Mutations in a nanobody against a HicB family antitoxin

The target, a type II toxin-antitoxin system HicB family antitoxin from a Chloroflexota bacterium: MIARTHLSPSEQLVLEELQAHPETRYQRSCPELNDLAREHGYTLQGLANALRPLVNKRYISEERVGRNIDFFYSPDGAGLTQPGQKRRFTVGFSSGEDGYIVASVPALPGCHSQGRTIEEARFNIREAMQGYLASLKFLGEPIPAEETVEQVEVSV

The starting nanobody: QVQLVESGGGLVQAGGSLRLSCAVSGRIASGFVFGWFRQAPGKEREFVATIRWGNGSTLYADSVKGRFTISRDTAKNMVFLQMNSLKIEDTALYYCAVALYYSAPFVSRSESYNYWGQGTQVTVSS

Co-folded model of the target and the binder:
Amino acid sequence: MIARTHLSPSEQLVLEELQAHPETRYQRSCPELNDLAREHGYTLQGLANALRPLVNKRYISEERVGRNIDFFYSPDGAGLTQPGQKRRFTVGFSSGEDGYIVASVPALPGCHSQGRTIEEARFNIREAMQGYLASLKFLGEPIPAEETVEQVEVSV
Amino acid sequence: QVQLVESGGGLVQAGGSLRLSCAVSGRIASGFVFGWFRQAPGKEREFVATIRWGNGSTLYADSVKGRFTISRDTAKNMVFLQMNSLKIEDTALYYCAVALYYSAPFVSRSESYNYWGQGTQVTVSS
Repeated sequence: MIARTHLSPSEQLVLEELQAHPETRYQRSCPELNDLAREHGYTLQGLANALRPLVNKRYISEERVGRNIDFFYSPDGAGLTQPGQKRRFTVGFSSGEDGYIVASVPALPGCHSQGRTIEEARFNIREAMQGYLASLKFLGEPIPAEETVEQVEVSV
Repeated sequence: QVQLVESGGGLVQAGGSLRLSCAVSGRIASGFVFGWFRQAPGKEREFVATIRWGNGSTLYADSVKGRFTISRDTAKNMVFLQMNSLKIEDTALYYCAVALYYSAPFVSRSESYNYWGQGTQVTVSS
């Protein structure tokens, strides 16, 4: 069962700030974050400590720039769509009931489709992914980052 | 974020009726699908009914067809489950849930639903 994700008050505050300024790069000790902390009764460190959980929950992104780490609201997470922009997700195909092929997207929980052939399932899962991602954009939810996937050989 | 709060559960005698309500807060798109699921102690969560937000189309588990009716009120952002002719085996914790994408073969699967309420207890006694 997928549990509801809850953000702490400081995490929500920081997320709202980054969402409001997607062009701004934040650091743990930047003036913008310090001003936000002062305005809402937090210490700078108290708000800055929300950055890592937000990255781990995939609401914001990080990028190393020299010796610093920049935090920002990702265009993927902001739901912004640009012409020609593409996203890549791993799709798993498995046997379903009555001869159908089931397609699922591990990074998008609940995104499923099927088809009578692999080609049909592939086409249908693409449509499902587009609808699912549009719903995330509508809600202002981040687009998940794909996790590492690999094949592992074992003796049976 | 979509938040779901169930209410209307309680104790009722077999043959009786209850109406469950699910208050939906947050933004709702016409493509969202709302469902009721139930879980009795020691059993897996079971599909009960689903309704597509935009057009009101419904699907029911065989075990509840003819006895339960799912509906929604788009003006009040509410989903309902009218339960009639209740049986002892209907005793369960009832959950409201929402799926962000409609896929007819999978709307009865709990894994298709992204946000869930905390549940409301329904207890049917003889």

The site spanned a target helix carrying A128, G131, Y132, S135, F138 and L139, and strands carrying V102, H112, S113 and Q114. The nanobody's CDR1 met the helix, where R27, A29 and F32 lay against F138. In CDR3, L100 and Y101 also rested on the helix, P105 and F106 covered the strands, and N114 hydrogen-bonded to the target's Y132 and P109 backbone.

Everything said here about structure and binding comes from computational prediction, not measurement. Residues are numbered sequentially along each chain, without an antibody scheme. Each mutant was compared with its parent, the best design up to that point.

1. Changing S to N at position 103 and P to Y at position 105, both in CDR3, increased predicted affinity. S103 had only grazed the target's H112, whereas N103 hydrogen-bonded to Q114. The proline had rested on Q114 alone; in a shifted pose, the tyrosine also covered the target's Y100 and V102 and hydrogen-bonded to the E97 backbone. A broad ring with a polar tip plausibly suited this strand surface, though either mutation could have contributed. This mutant became the parent.

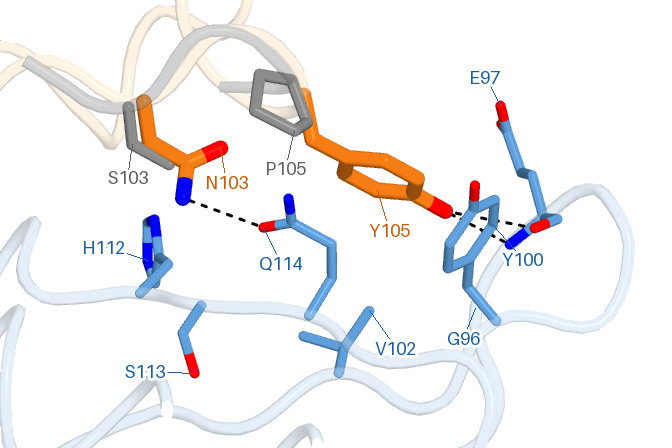
Positions 103 (S to N) and 105 (P to Y) near target E97, Y100, V102 and Q114, with old side chains gray, new ones orange and target residues blue. These views use one predicted model apiece and draw its polar contacts as dashes; some don't hold up in repeat predictions, and the text doesn't count them.

2. F to Y at position 32, with N to K at position 103, was predicted to be highly deleterious. In the parent, F32 of CDR1 lay on the target's F138 and L139, and N103 bonded to Q114. The mutant could not be placed reliably. A hydroxyl beside greasy residues or a long cation replacing a short amide might have been responsible.

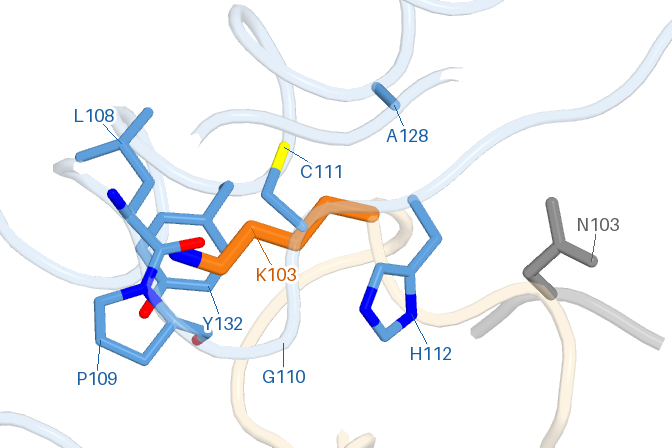
N to K at position 103, overlaid on the parent's pose near target C111, H112 and Y132.

3. Predicted affinity fell sharply with R to N at position 109 and Y to F at position 113. R109 had just brushed the target's E97, and Y113 and both replacements lacked persistent contacts. Yet the pose moved: N103 traded Q114 for the target's H112 backbone, and Y105 lost its hold on E97 and Y100. These CDR3 residues may have supported the loop's placement indirectly.

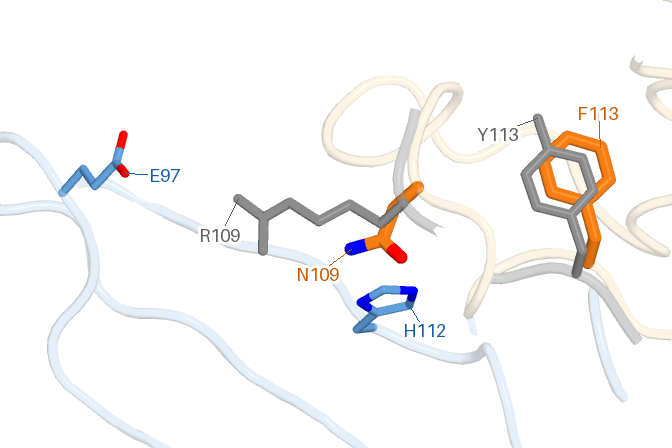
R to N at position 109 and Y to F at position 113, with target E97 and H112.

4. The mutant with F to I at position 32 and R to K at position 109 was expected to have reduced affinity. Isoleucine only skimmed the target's S135 and L139, and lysine lost the arginine's light touch on E97. As the pose shifted, the nanobody's L100 moved from L139 to Y132 and its Y115 met E141. Both replacements were shorter and may have lacked the necessary reach.

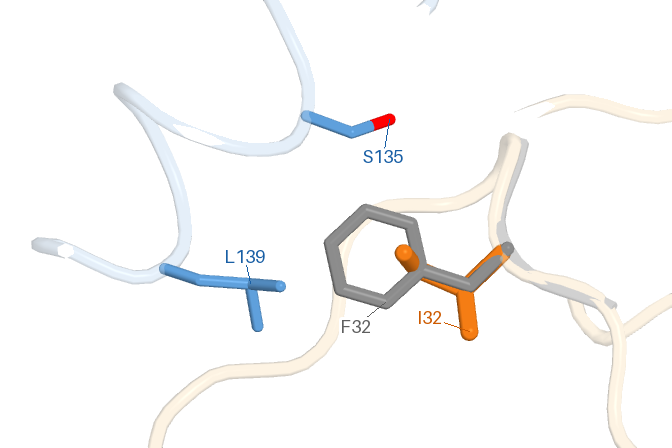
F to I at position 32 beside target S135 and L139, with the parent overlaid on the mutant's pose.

5. S to G at position 112 was predicted to destabilize the complex severely. This CDR3 serine had made only glancing contact with the target's G110 and H112, yet without it no dependable pose emerged. So little contact hardly explained the loss; glycine may have made the loop too flexible.

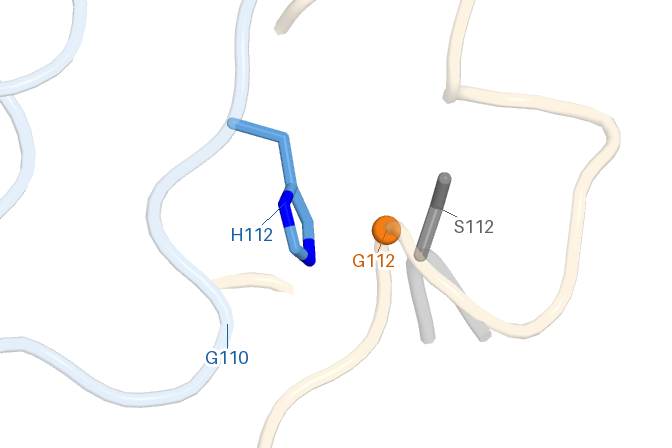
S to G at nanobody position 112, near target G110 and H112.

6. Combining F to A at position 32 with Y to V at position 105 caused a large drop in predicted affinity. The mutations removed one ring from the target's F138 and L139 and another from its Y100, V102 and Q114. The binding mode became uncertain, perhaps because the small replacements left both patches poorly covered.

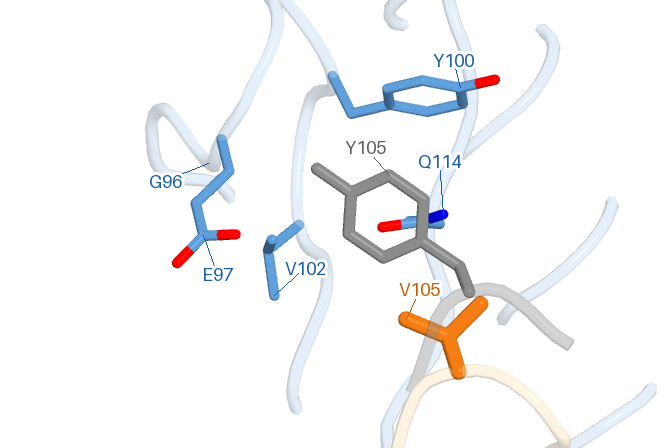
Y to V at position 105, facing target E97, Y100, V102 and Q114.

7. N to T at position 114 was predicted to be very harmful. Threonine kept the hydrogen bond to the target's P109 backbone but lost the one to Y132. The pose changed too, with the nanobody's L100 reaching Y132 and Y101 leaving G131 for C111 and the H112 backbone. Either the missing bond or the rearrangement could have been costly.

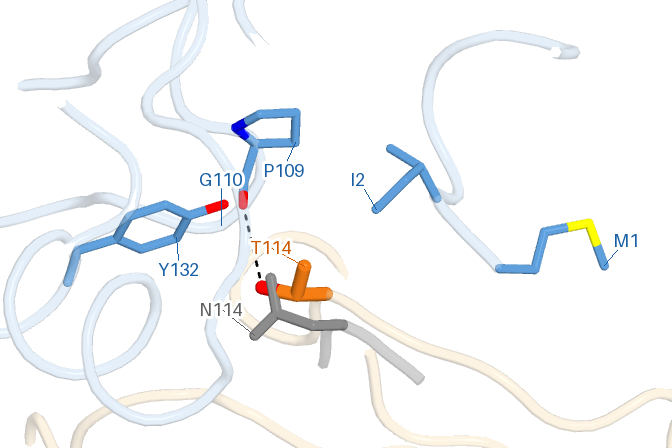
N to T at nanobody position 114, beside target P109, G110 and Y132.

8. Y to I at position 105 decreased predicted affinity. Isoleucine retained contact with the target's Q114 but gave up Y100, V102 and the E97 backbone bond. Nearby, the nanobody's F106 gained Q114, while N103 left it for the H112 backbone. This single mutation supported a role for the tyrosine itself, probably through its reach and hydroxyl.

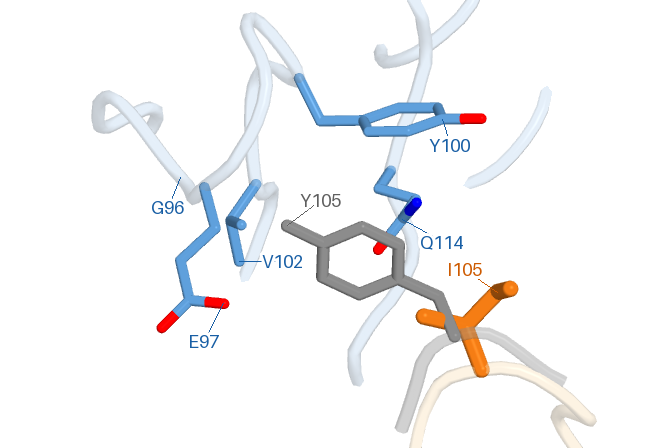
Y to I at position 105, with target E97, Y100, V102 and Q114.

9. N to L at position 103, together with E to T at position 111, was expected to reduce affinity greatly. Leucine could not reproduce the asparagine's hydrogen bond to the target's Q114, while E111 had been only marginally in touch with G110 and H112. With no trustworthy pose for the mutant, the two effects could not be separated.

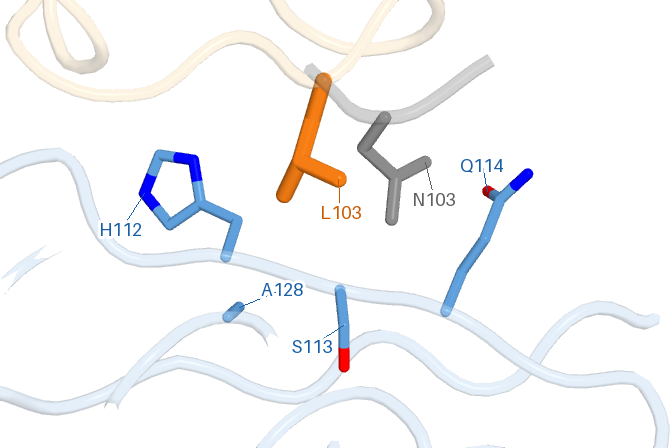
N to L at position 103, near target H112, S113 and Q114.

10. Y to I at position 101 was predicted to be beneficial. In the parent, the tyrosine lay on the target's A128 and G131; isoleucine kept both and added C111 and Y132. The nanobody's L100 moved from L139 to Y132, and Y115 took up L139. A compact, branched hydrocarbon apparently fitted between helix and neighboring loop better than a long ring. This mutant became the parent.

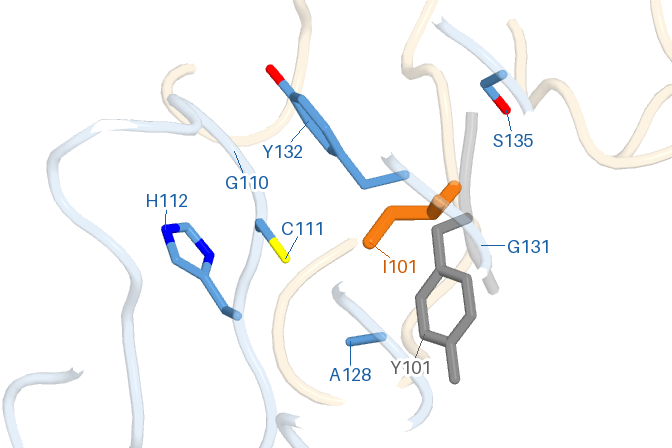
Y to I at position 101, among target C111, A128, G131 and Y132.

11. With F to A at position 32 and N to G at position 103, predicted affinity decreased steeply. The parent's ring on target L139 and its amide bonded to Q114 were both removed, and the complex could not be modelled with confidence. Lost contacts or a looser CDR3 might have accounted for this.

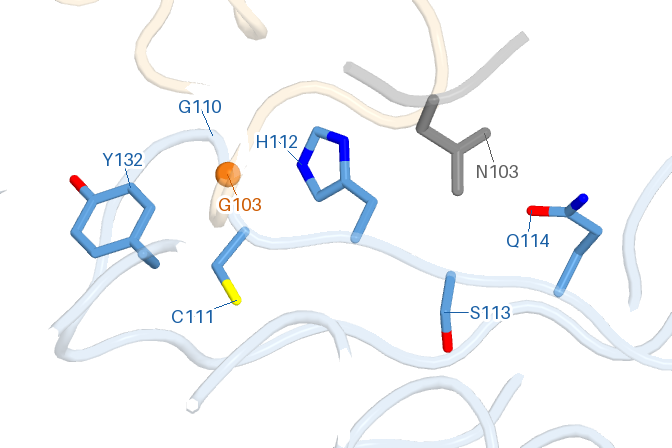
N to G at position 103, overlaid on the parent's pose near target H112, S113 and Q114.

12. R to I at position 27 and Y to P at position 105 were together predicted to be strongly destabilizing. R27 had lain against the target's F138 and bonded to its backbone, which an isoleucine side chain cannot do. Proline, the starting residue, had not previously spanned the strands as tyrosine did. No convincing pose remained, possibly because both ends of the interface suffered at once.

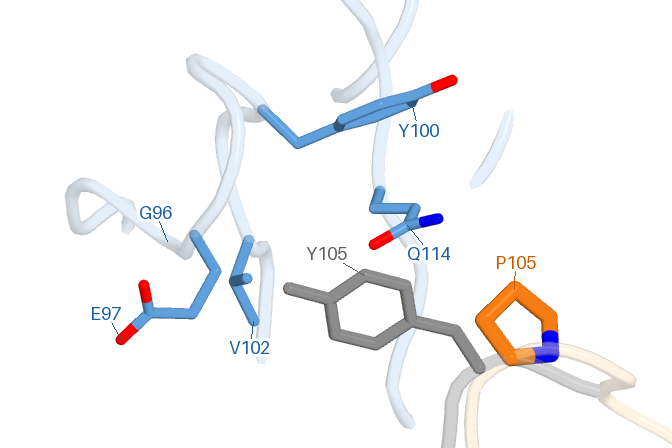
Y to P at position 105, opposite target E97, Y100, V102 and Q114.

13. S to T at position 112 was predicted to be neutral. Threonine made the same faint contacts with the target's G110 and H112. Given the glycine result, a small side chain here seemed useful, perhaps to restrain the loop, and an extra methyl was tolerated. The parent was retained.

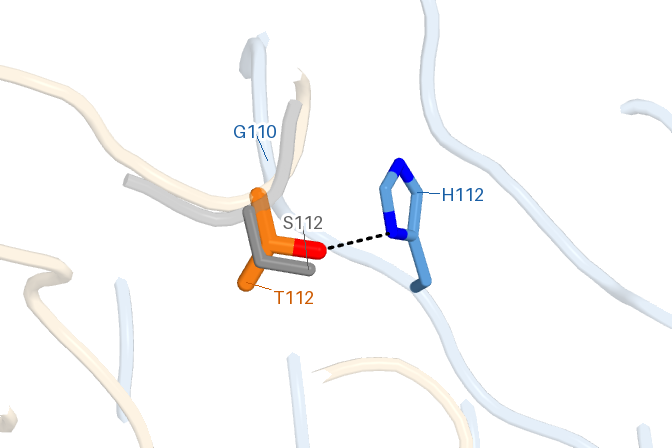
S to T at nanobody position 112, next to target G110 and H112.

14. A large decrease in predicted affinity followed I to E at position 101. Glutamate kept only the target's G131, losing C111, A128 and Y132. The nanobody's L100 slipped from Y132 back to L139, which Y115 no longer contacted. This largely nonpolar patch probably offered nothing to compensate for stripping water from a carboxylate.

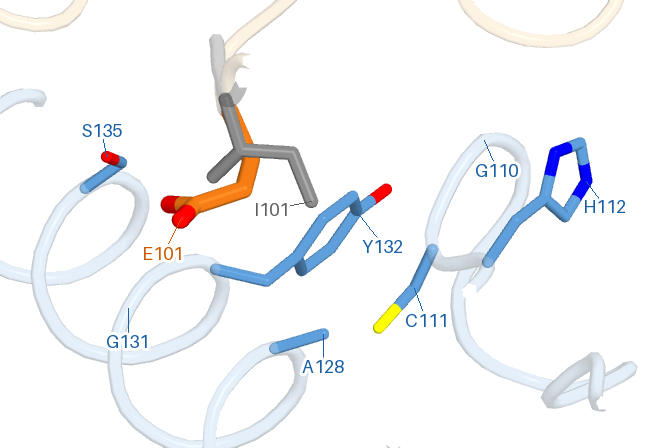
I to E at position 101, with target C111, A128, G131 and Y132.

15. The pairing of R to G at position 27 and F to L at position 106 was expected to weaken binding drastically. Glycine removed the side chain that had engaged the target's F138, and leucine replaced the ring that had covered V102, H112 and S113. The mutant had no well-defined pose. Both residues plausibly served as anchors, but neither was tested alone.

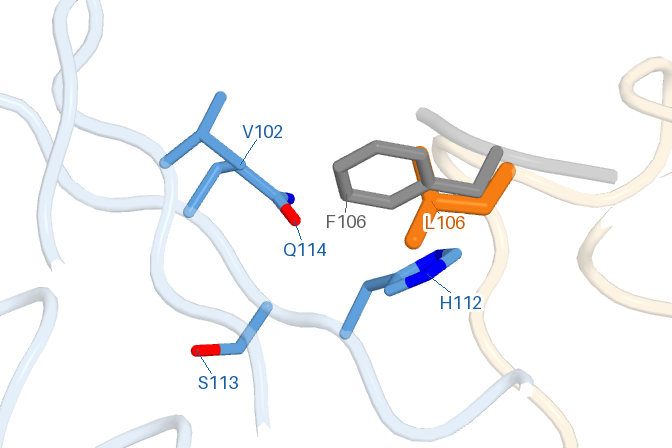
F to L at position 106, overlaid on the parent's pose beside target V102, H112 and S113.

16. S to A at position 110, with N to V at position 114, was expected to enhance affinity. Neither serine nor alanine contacted the target consistently. Valine gave up the hydrogen bonds to the target's P109 and Y132 and only grazed those residues, while the nanobody's Y115 lost L139. The contacts did not explain the gain, and either mutation could have driven it. Losing the Y132 bond, as threonine also had, was evidently not always damaging. This mutant became the parent.

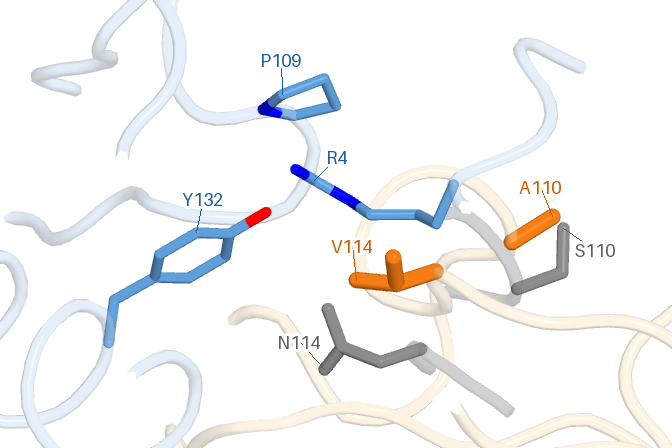
S to A at position 110 and N to V at position 114, with target R4, P109 and Y132.

17. I to Q at position 28, with I to T at position 101, was predicted to be markedly deleterious. In CDR1, either residue at 28 merely brushed the target's F138. Threonine at 101 held G131 and Y132 but lost C111 and A128, and the nanobody's F32 lost S135. A smaller, more polar residue at 101 was the likelier cause, in keeping with the glutamate result, though not isolated here.

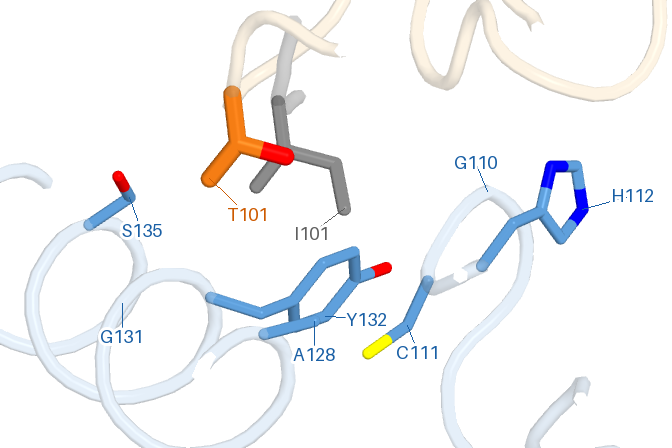
I to T at position 101, near target C111, A128, G131 and Y132.

The best design was mutant 16, which carried I101, N103, Y105, A110 and V114. Its predicted affinity was far above that of the starting nanobody, and its confidently modelled interface included a salt bridge from R109 to the target's E97.

Its sequence: QVQLVESGGGLVQAGGSLRLSCAVSGRIASGFVFGWFRQAPGKEREFVATIRWGNGSTLYADSVKGRFTISRDTAKNMVFLQMNSLKIEDTALYYCAVALIYNAYFVSRAESYVYWGQGTQVTVSS

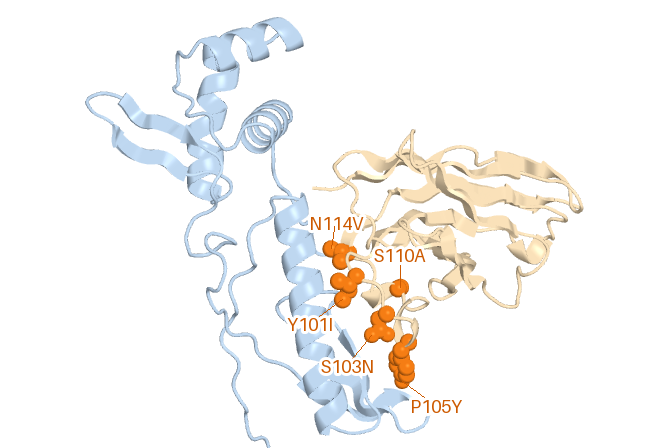
The final complex, with the target pale blue, the nanobody pale orange and side chains that differ from the start as orange spheres.

Overall, the predictions favored a binder that covered both the helix and the strands. On the helix, they favored a branched nonpolar residue at nanobody position 101, with isoleucine preferred over tyrosine and glutamate against the target's C111, A128, G131 and Y132. The nanobody's L100 and F32 covered S135 and L139, and R27 held F138. On the strands, the preferred arrangement was tyrosine at 105 reaching the E97 backbone, asparagine at 103 bonding to Q114, phenylalanine at 106 over V102 and H112, and arginine at 109 near E97. Support for the residues at 27, 32, 103, 106 and 109 came only from paired mutations.

Away from these main contacts, the predictions favored serine or threonine at nanobody position 112, and alanine at 110 together with valine at 114. They argued against charge, and probably polarity, at 101, smaller side chains in place of the aromatic rings, glycine at 112, and threonine as a lone replacement at 114.